Biochemist: The target is a DUF1307 domain-containing protein from Breznakia.

Target sequence: MIKKTDNIKKYTFYLLILIFLVSCDSASGEQICTMNTADKEIKEKVYYKDEEIIKREVITKYLNRNDEDIHGLKKDLEANYEQALKDIPYITVNITIENDVVIVSEIIEYNEKSINIISPSVSFLKREEYINKLQKRGYNCD

Starting minibinder: SEREEILEAIEEEVRQIDLTDNAGITAIVRKHLGPGNRKLDALVVQAPSMASPEEFVDALEDVLDQ

All structures and changes in binding here are computed predictions, with no measurement to confirm them.

What does mutating the binder's valine 45 to alanine do?

Structural biologist: Val45, in helix 3, rests against the target's Tyr81, Ala84 and Leu85. The mutant is predicted to bind worse, so the starting design remains the baseline. Alanine keeps only Leu85 and probably leaves this hydrophobic patch underfilled.

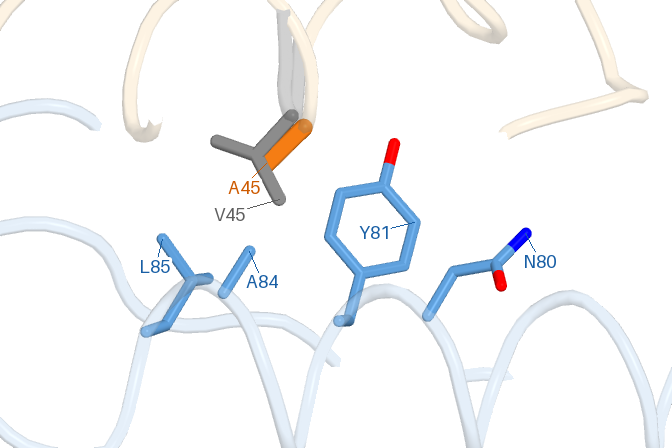
Valine 45 to alanine beside target Tyr81, Ala84 and Leu85, with the old side chain gray, the new one orange and target residues blue. The close-ups each come from a single predicted structure, whose polar contacts are dashed; only those that persist from model to model count as bonds in the text.

Biochemist: What about alanine 42 to phenylalanine with valine 63 to asparagine?

Structural biologist: Ala42 touches the target's Ile118, and Val63 its Pro120. The pair ranks about the same and is not kept. Phe42 adds contacts with Leu85, Ile91 and Ile108, and Asn63 still meets Pro120. However, binder Asp18 loses its salt bridge to target Arg65, so gains and losses may cancel.

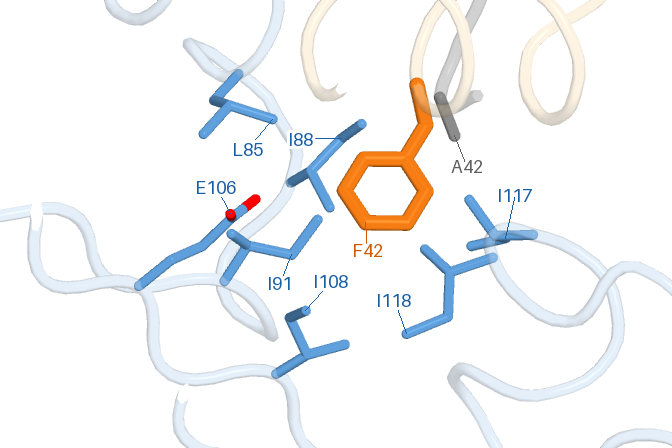
Alanine 42 to phenylalanine among target Leu85, Ile91, Ile108 and Ile118.

Biochemist: And valine 45 to threonine?

Structural biologist: Against valine, with its contacts to target Tyr81, Ala84 and Leu85, threonine comes out behind in the prediction and is dropped. It has nearly the same shape and the same neighbors, so the likely cost is a hydroxyl in a nonpolar spot.

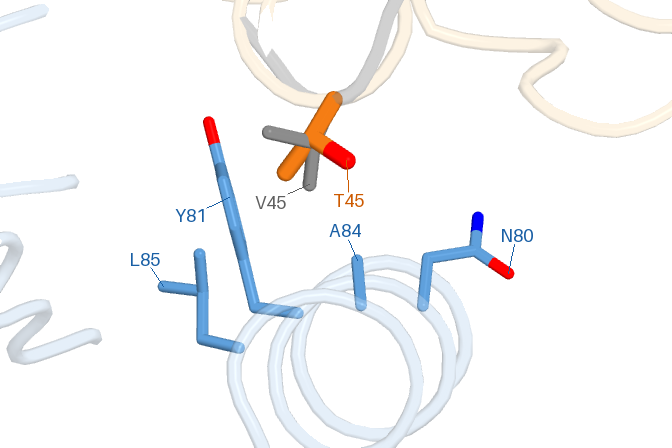
Valine 45 to threonine near target Tyr81, Ala84 and Leu85.

Biochemist: How does proline 48 to alanine fare?

Structural biologist: Pro48 leans on the target's Leu77, while its backbone hydrogen-bonds to Lys40 and Tyr62. Alanine ranks better and enters the baseline. Both backbone bonds survive, the Leu77 contact goes, and binder Ser49 gains a hydrogen bond to target Tyr81. Removing the rigid ring may let the end of helix 3 settle more comfortably.

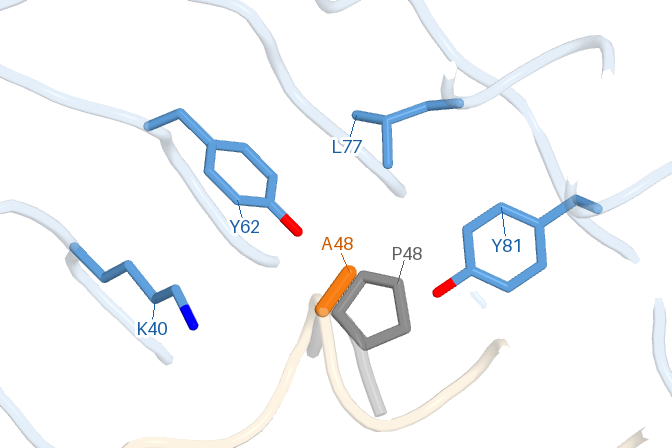
Proline 48 to alanine with target Lys40, Tyr62, Leu77 and Tyr81.

Biochemist: What comes of alanine 23 to lysine plus alanine 59 to glutamine?

Structural biologist: Neither alanine has a lasting contact with the target. The double mutant is predicted to bind better, and both mutations carry forward. Lys23 also makes no lasting contact, and Gln59 only grazes target Arg137. The contacts don't explain the gain or show which mutation matters.

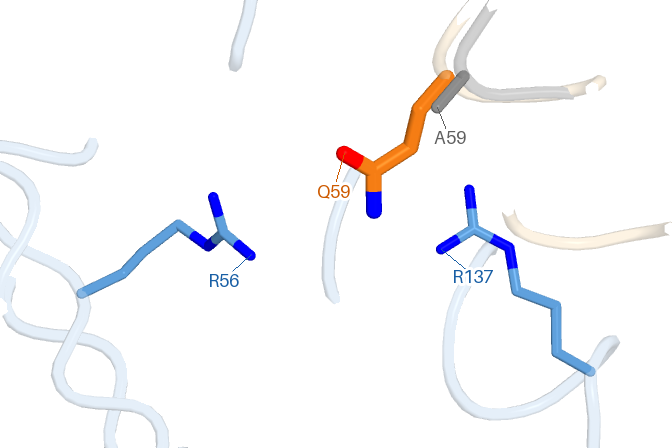
Alanine 59 to glutamine near target Arg56 and Arg137.

Biochemist: Suppose we take lysine 39 to aspartate and alanine 51 to leucine?

Structural biologist: Lys39 lies along the target's Asn116 and Ile117, and Ala51 sits against its Met35 and Tyr139. This design is far less likely to bind, by the model, and the baseline stands. It has no reliable placement on the target. The charge reversal, crowding by leucine, or both could be responsible.

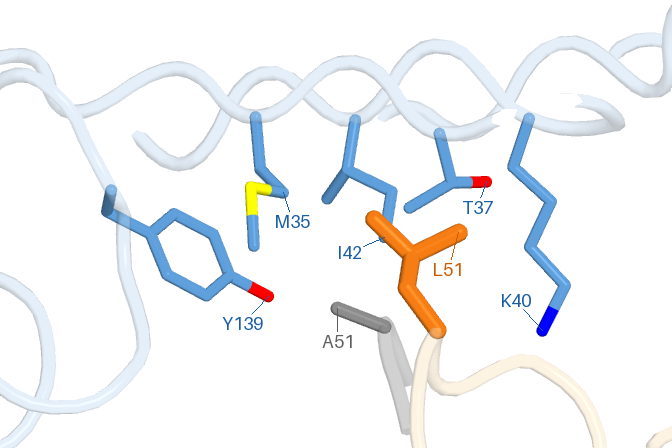
Alanine 51 to leucine, overlaid on the earlier design's pose, near target Met35 and Tyr139.

Biochemist: This round combines valine 45 to methionine, glutamine 46 to tryptophan, alanine 47 to aspartate and glutamine 66 to tyrosine. What happens?

Structural biologist: On the target, Val45 contacts Asn80, Tyr81 and Ala84, and Gln66 contacts Ser119. Gln46 brushes Tyr81, Ile91, Glu106 and Ile108, and Ala47 brushes Lys40. The set ranks far worse and is discarded. Its pose is too uncertain to read, though enlarging three consecutive residues plausibly crowds helix 3 off the surface.

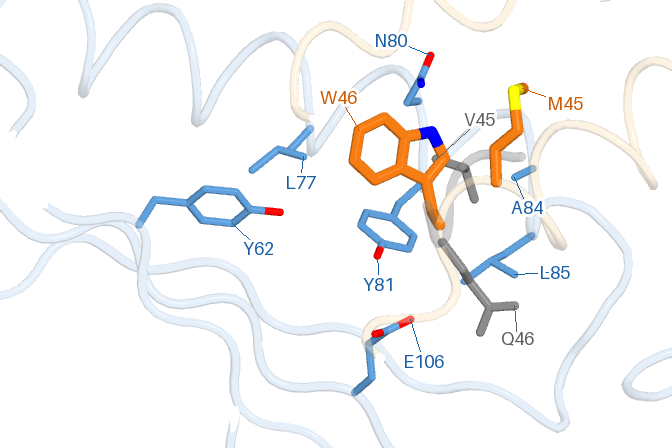
Glutamine 46 to tryptophan and valine 45 to methionine near target Tyr81, Ala84 and Glu106.

Biochemist: And asparagine 22 to glutamine, glutamine 46 to isoleucine, alanine 48 to phenylalanine and aspartate 62 to phenylalanine?

Structural biologist: Asn22 meets the target's Asn80, Gln46 has those same light contacts, Ala48 makes its two backbone bonds, and Asp62 forms a salt bridge with target Lys133. The prediction puts this variant far behind, so none of it is kept. No convincing complex emerges. Bulk at 48 and the loss of Asp62's charge are suspects, but neither is isolated.

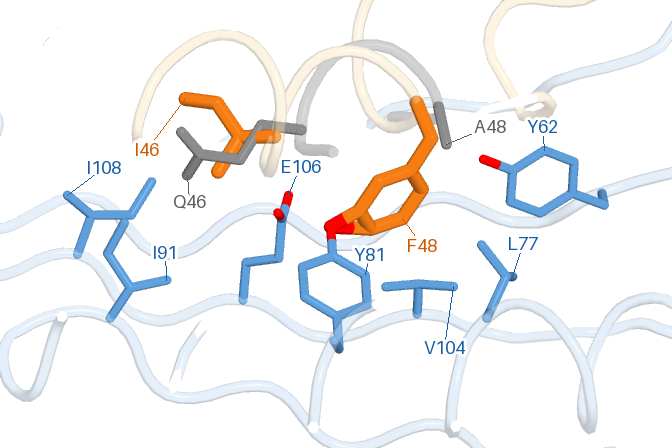
Alanine 48 to phenylalanine and glutamine 46 to isoleucine near target Tyr62, Leu77, Tyr81 and Glu106.

Biochemist: What about valine 45 to phenylalanine alone?

Structural biologist: Val45 sits against target Asn80, Tyr81 and Ala84. With phenylalanine the design is predicted to bind far worse, and valine stays. The ring touches Tyr81, Ala84, Leu85 and Ile91, while binder Arg38 loses target Ile88. Reaching further evidently doesn't mean fitting better, and the ring may disturb how the helix sits.

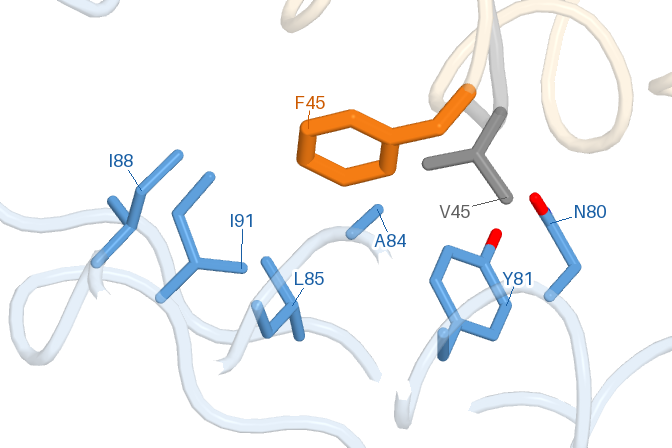
Valine 45 to phenylalanine among target Tyr81, Ala84, Leu85 and Ile91.

Biochemist: Does proline 53 to alanine matter?

Structural biologist: Pro53, in helix 4, has no regular partner on the target. The mutant comes out ahead in the prediction and becomes the baseline. Ala53 has no partner either, although binder Gln66 regains a contact with target Ser121. Any benefit is probably indirect, perhaps through the geometry of the helix.

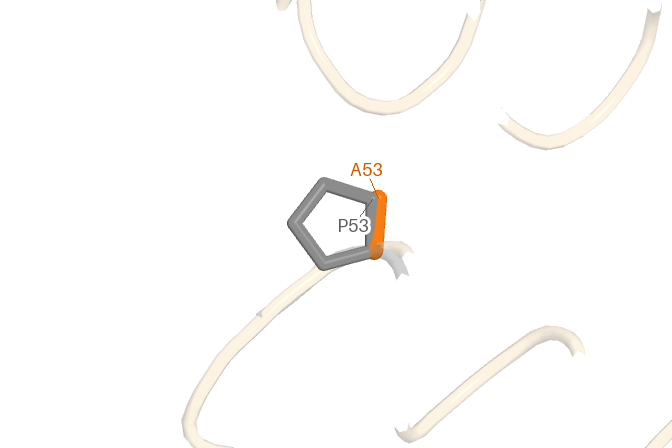
Proline 53 to alanine, with no target residue close enough to draw.

Biochemist: How about aspartate 18 to isoleucine, glutamine 46 to lysine, glutamate 55 to serine and glutamine 66 to lysine?

Structural biologist: Asp18 pairs with the target's Arg65, though it also lies near the like-charged Asp39. Gln46 skims Glu106 and its neighbors, Glu55 hydrogen-bonds to Tyr139, and Gln66 bonds to the backbone of Ser119 and Pro120. The combination ranks far worse and is set aside. The model cannot place it with confidence, possibly because several polar anchors change at once.

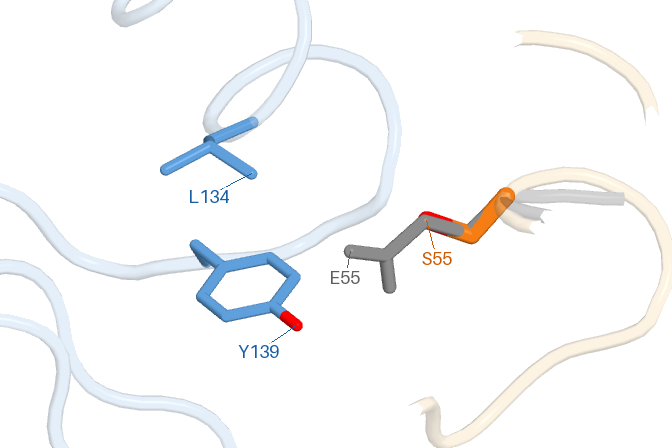
Glutamate 55 to serine, overlaid on the earlier design's pose, near target Leu134 and Tyr139.

Biochemist: And aspartate 41 to lysine with valine 45 to alanine?

Structural biologist: Asp41 grazes the target's Ala84, while Val45 covers Asn80, Tyr81, Ala84 and Leu85. By the model, this pair is less likely to bind, so the baseline holds. Lys41 still just grazes Ala84, but Ala45 retains only Tyr81. Alanine is the likelier cause, since it also fell behind alone.

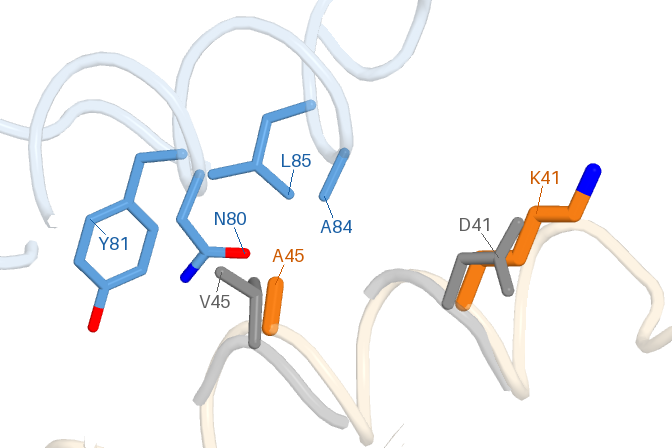
Valine 45 to alanine and aspartate 41 to lysine beside target Asn80, Tyr81, Ala84 and Leu85.

Biochemist: What of arginine 15 to lysine, aspartate 41 to lysine, alanine 42 to isoleucine and valine 44 to isoleucine?

Structural biologist: Arg15 and Val44 make no consistent target contact. Asp41 is at the edge of the target's Ala84, and Ala42 scarcely reaches its Leu85 and Ile88. This design is predicted to bind better, and all four mutations join the baseline. Ile42 now nestles against Leu85 and Ile88, and binder Arg38 hydrogen-bonds to the backbone of target Ala84 and Lys86. The other three new residues touch little or nothing. Fuller hydrophobic packing at 42 is a plausible explanation, but the credit belongs to the group.

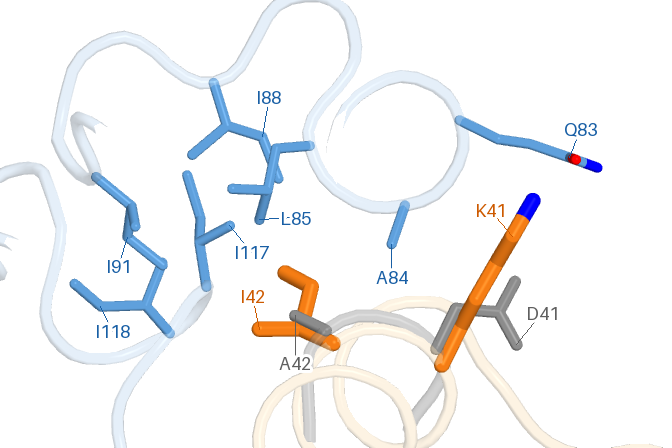
Alanine 42 to isoleucine and aspartate 41 to lysine near target Gln83, Ala84, Leu85 and Ile88.

Biochemist: What follows from leucine 19 to isoleucine with serine 49 to arginine?

Structural biologist: Leu19 brushes the target's Lys40, and Ser49 lightly touches several target residues, including Val58, Thr60 and Glu106. The pair ranks worse and isn't adopted. Ile19 behaves much like leucine. Arg49 presses on Val58 and Thr60 and forms a salt bridge with Glu106, but also approaches target Arg56. Repulsion or crowding may outweigh the new bridge.

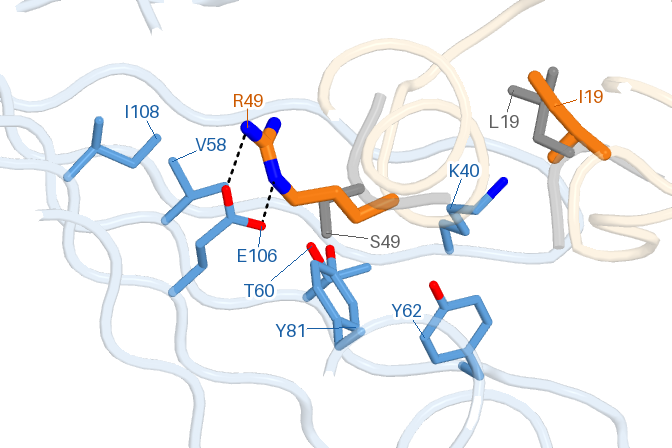
Serine 49 to arginine and leucine 19 to isoleucine with target Lys40, Val58, Thr60 and Glu106.

Biochemist: And arginine 38 to glutamate?

Structural biologist: Arg38 has its bonds to the backbone of target Ala84 and Lys86 and lies against Ile88. The prediction comes out about level, and the baseline keeps arginine. Glu38 holds none of those contacts, which suggests they contribute little, perhaps because water competes for them.

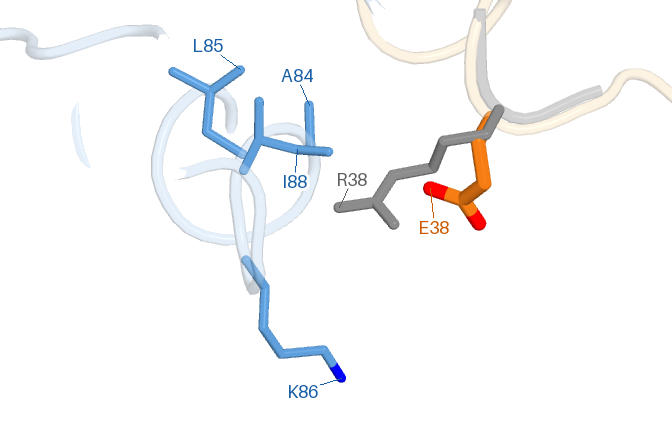
Arginine 38 to glutamate near target Ala84, Lys86 and Ile88.

Biochemist: What about glutamine 16 to glutamate, lysine 41 to aspartate, alanine 48 to proline and alanine 53 to proline?

Structural biologist: Gln16 and Ala53 have no stable target contacts, Lys41 skims the target's Gln83 and Ala84, and Ala48 bonds through its backbone to Lys40 and Tyr62. The variant is predicted to bind worse and is left behind. Pro48 keeps those bonds and rests on Tyr62 and Leu77, while binder Thr20 loses its contacts with both. The other new residues make little or no contact. The prolines are the likely cause, since removing each helped earlier.

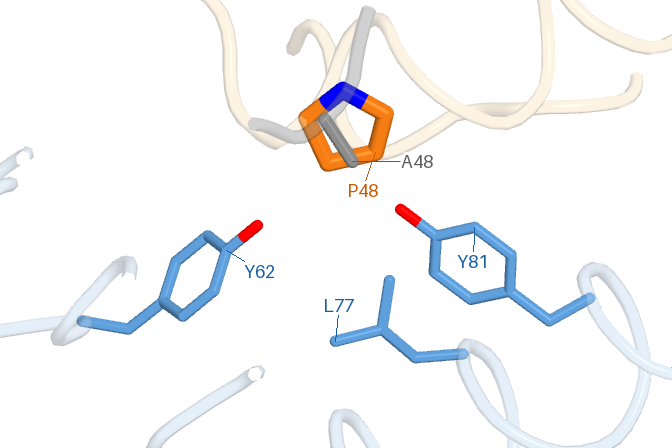
Alanine 48 to proline beside target Tyr62, Leu77 and Tyr81.

Biochemist: And valine 45 to tyrosine?

Structural biologist: Valine again starts against target Asn80, Tyr81 and Ala84. Tyrosine comes out far behind in the prediction, so valine remains. The ring keeps Asn80 and Ala84 but loses Tyr81, and binder Thr20 and Arg38 lose contacts too. Like phenylalanine, it seems too large for the site.

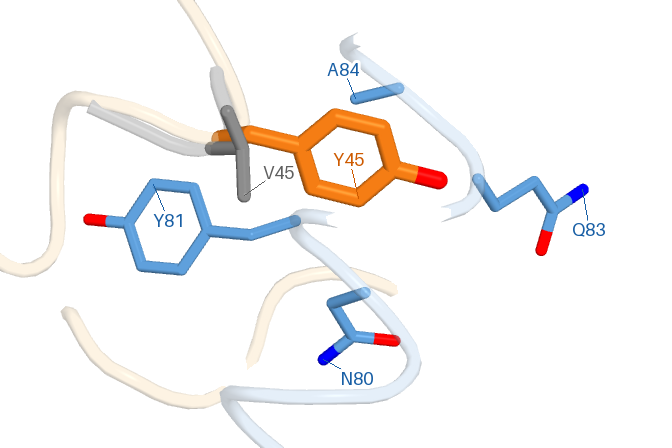
Valine 45 to tyrosine near target Asn80, Tyr81 and Ala84.

Biochemist: Which design is best overall?

Structural biologist: The baseline carrying Lys15, Lys23, Lys41, Ile42, Ile44, Ala48, Ala53 and Gln59. It ranks far better than the start, with a confidently predicted interface.

Its sequence: SEREEILEAIEEEVKQIDLTDNKGITAIVRKHLGPGNRKLKILIVQAASMASAEEFVDQLEDVLDQ

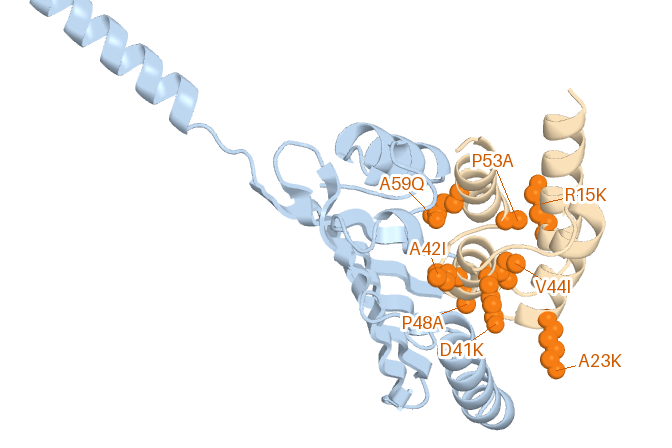
The whole final complex, with the target pale blue, the binder pale orange and side chains that differ from the start as orange spheres.

Biochemist: So what does this target want from a binder?

Structural biologist: The predictions favor a closely fitted helix 3. Binder position 45 needs a compact, nonpolar side chain against target Tyr81 and Ala84, and valine ranks above smaller, polar and aromatic replacements. Isoleucine at 42 appears to suit target Leu85 and Ile88. Alanine is favored over proline at 48, where the backbone bonds to target Lys40 and Tyr62, and at 53.

Around that core, the best model pairs binder Asp18, Asp58 and Asp62 with target Arg65, Arg137 and Lys133, respectively. Binder Glu55 bonds to target Tyr139, Gln46 to Glu106, and Lys39 and Gln66 to the backbone around Ser119 and Pro120. These polar residues look worth keeping, as do small side chains at 49 and 51, though none was tested alone. Position 38 tolerates either charge.

The predictions argue against aromatic rings at 45, against restoring the prolines, and against changing several polar anchors together. They also warn that an extra contact or salt bridge need not improve a design.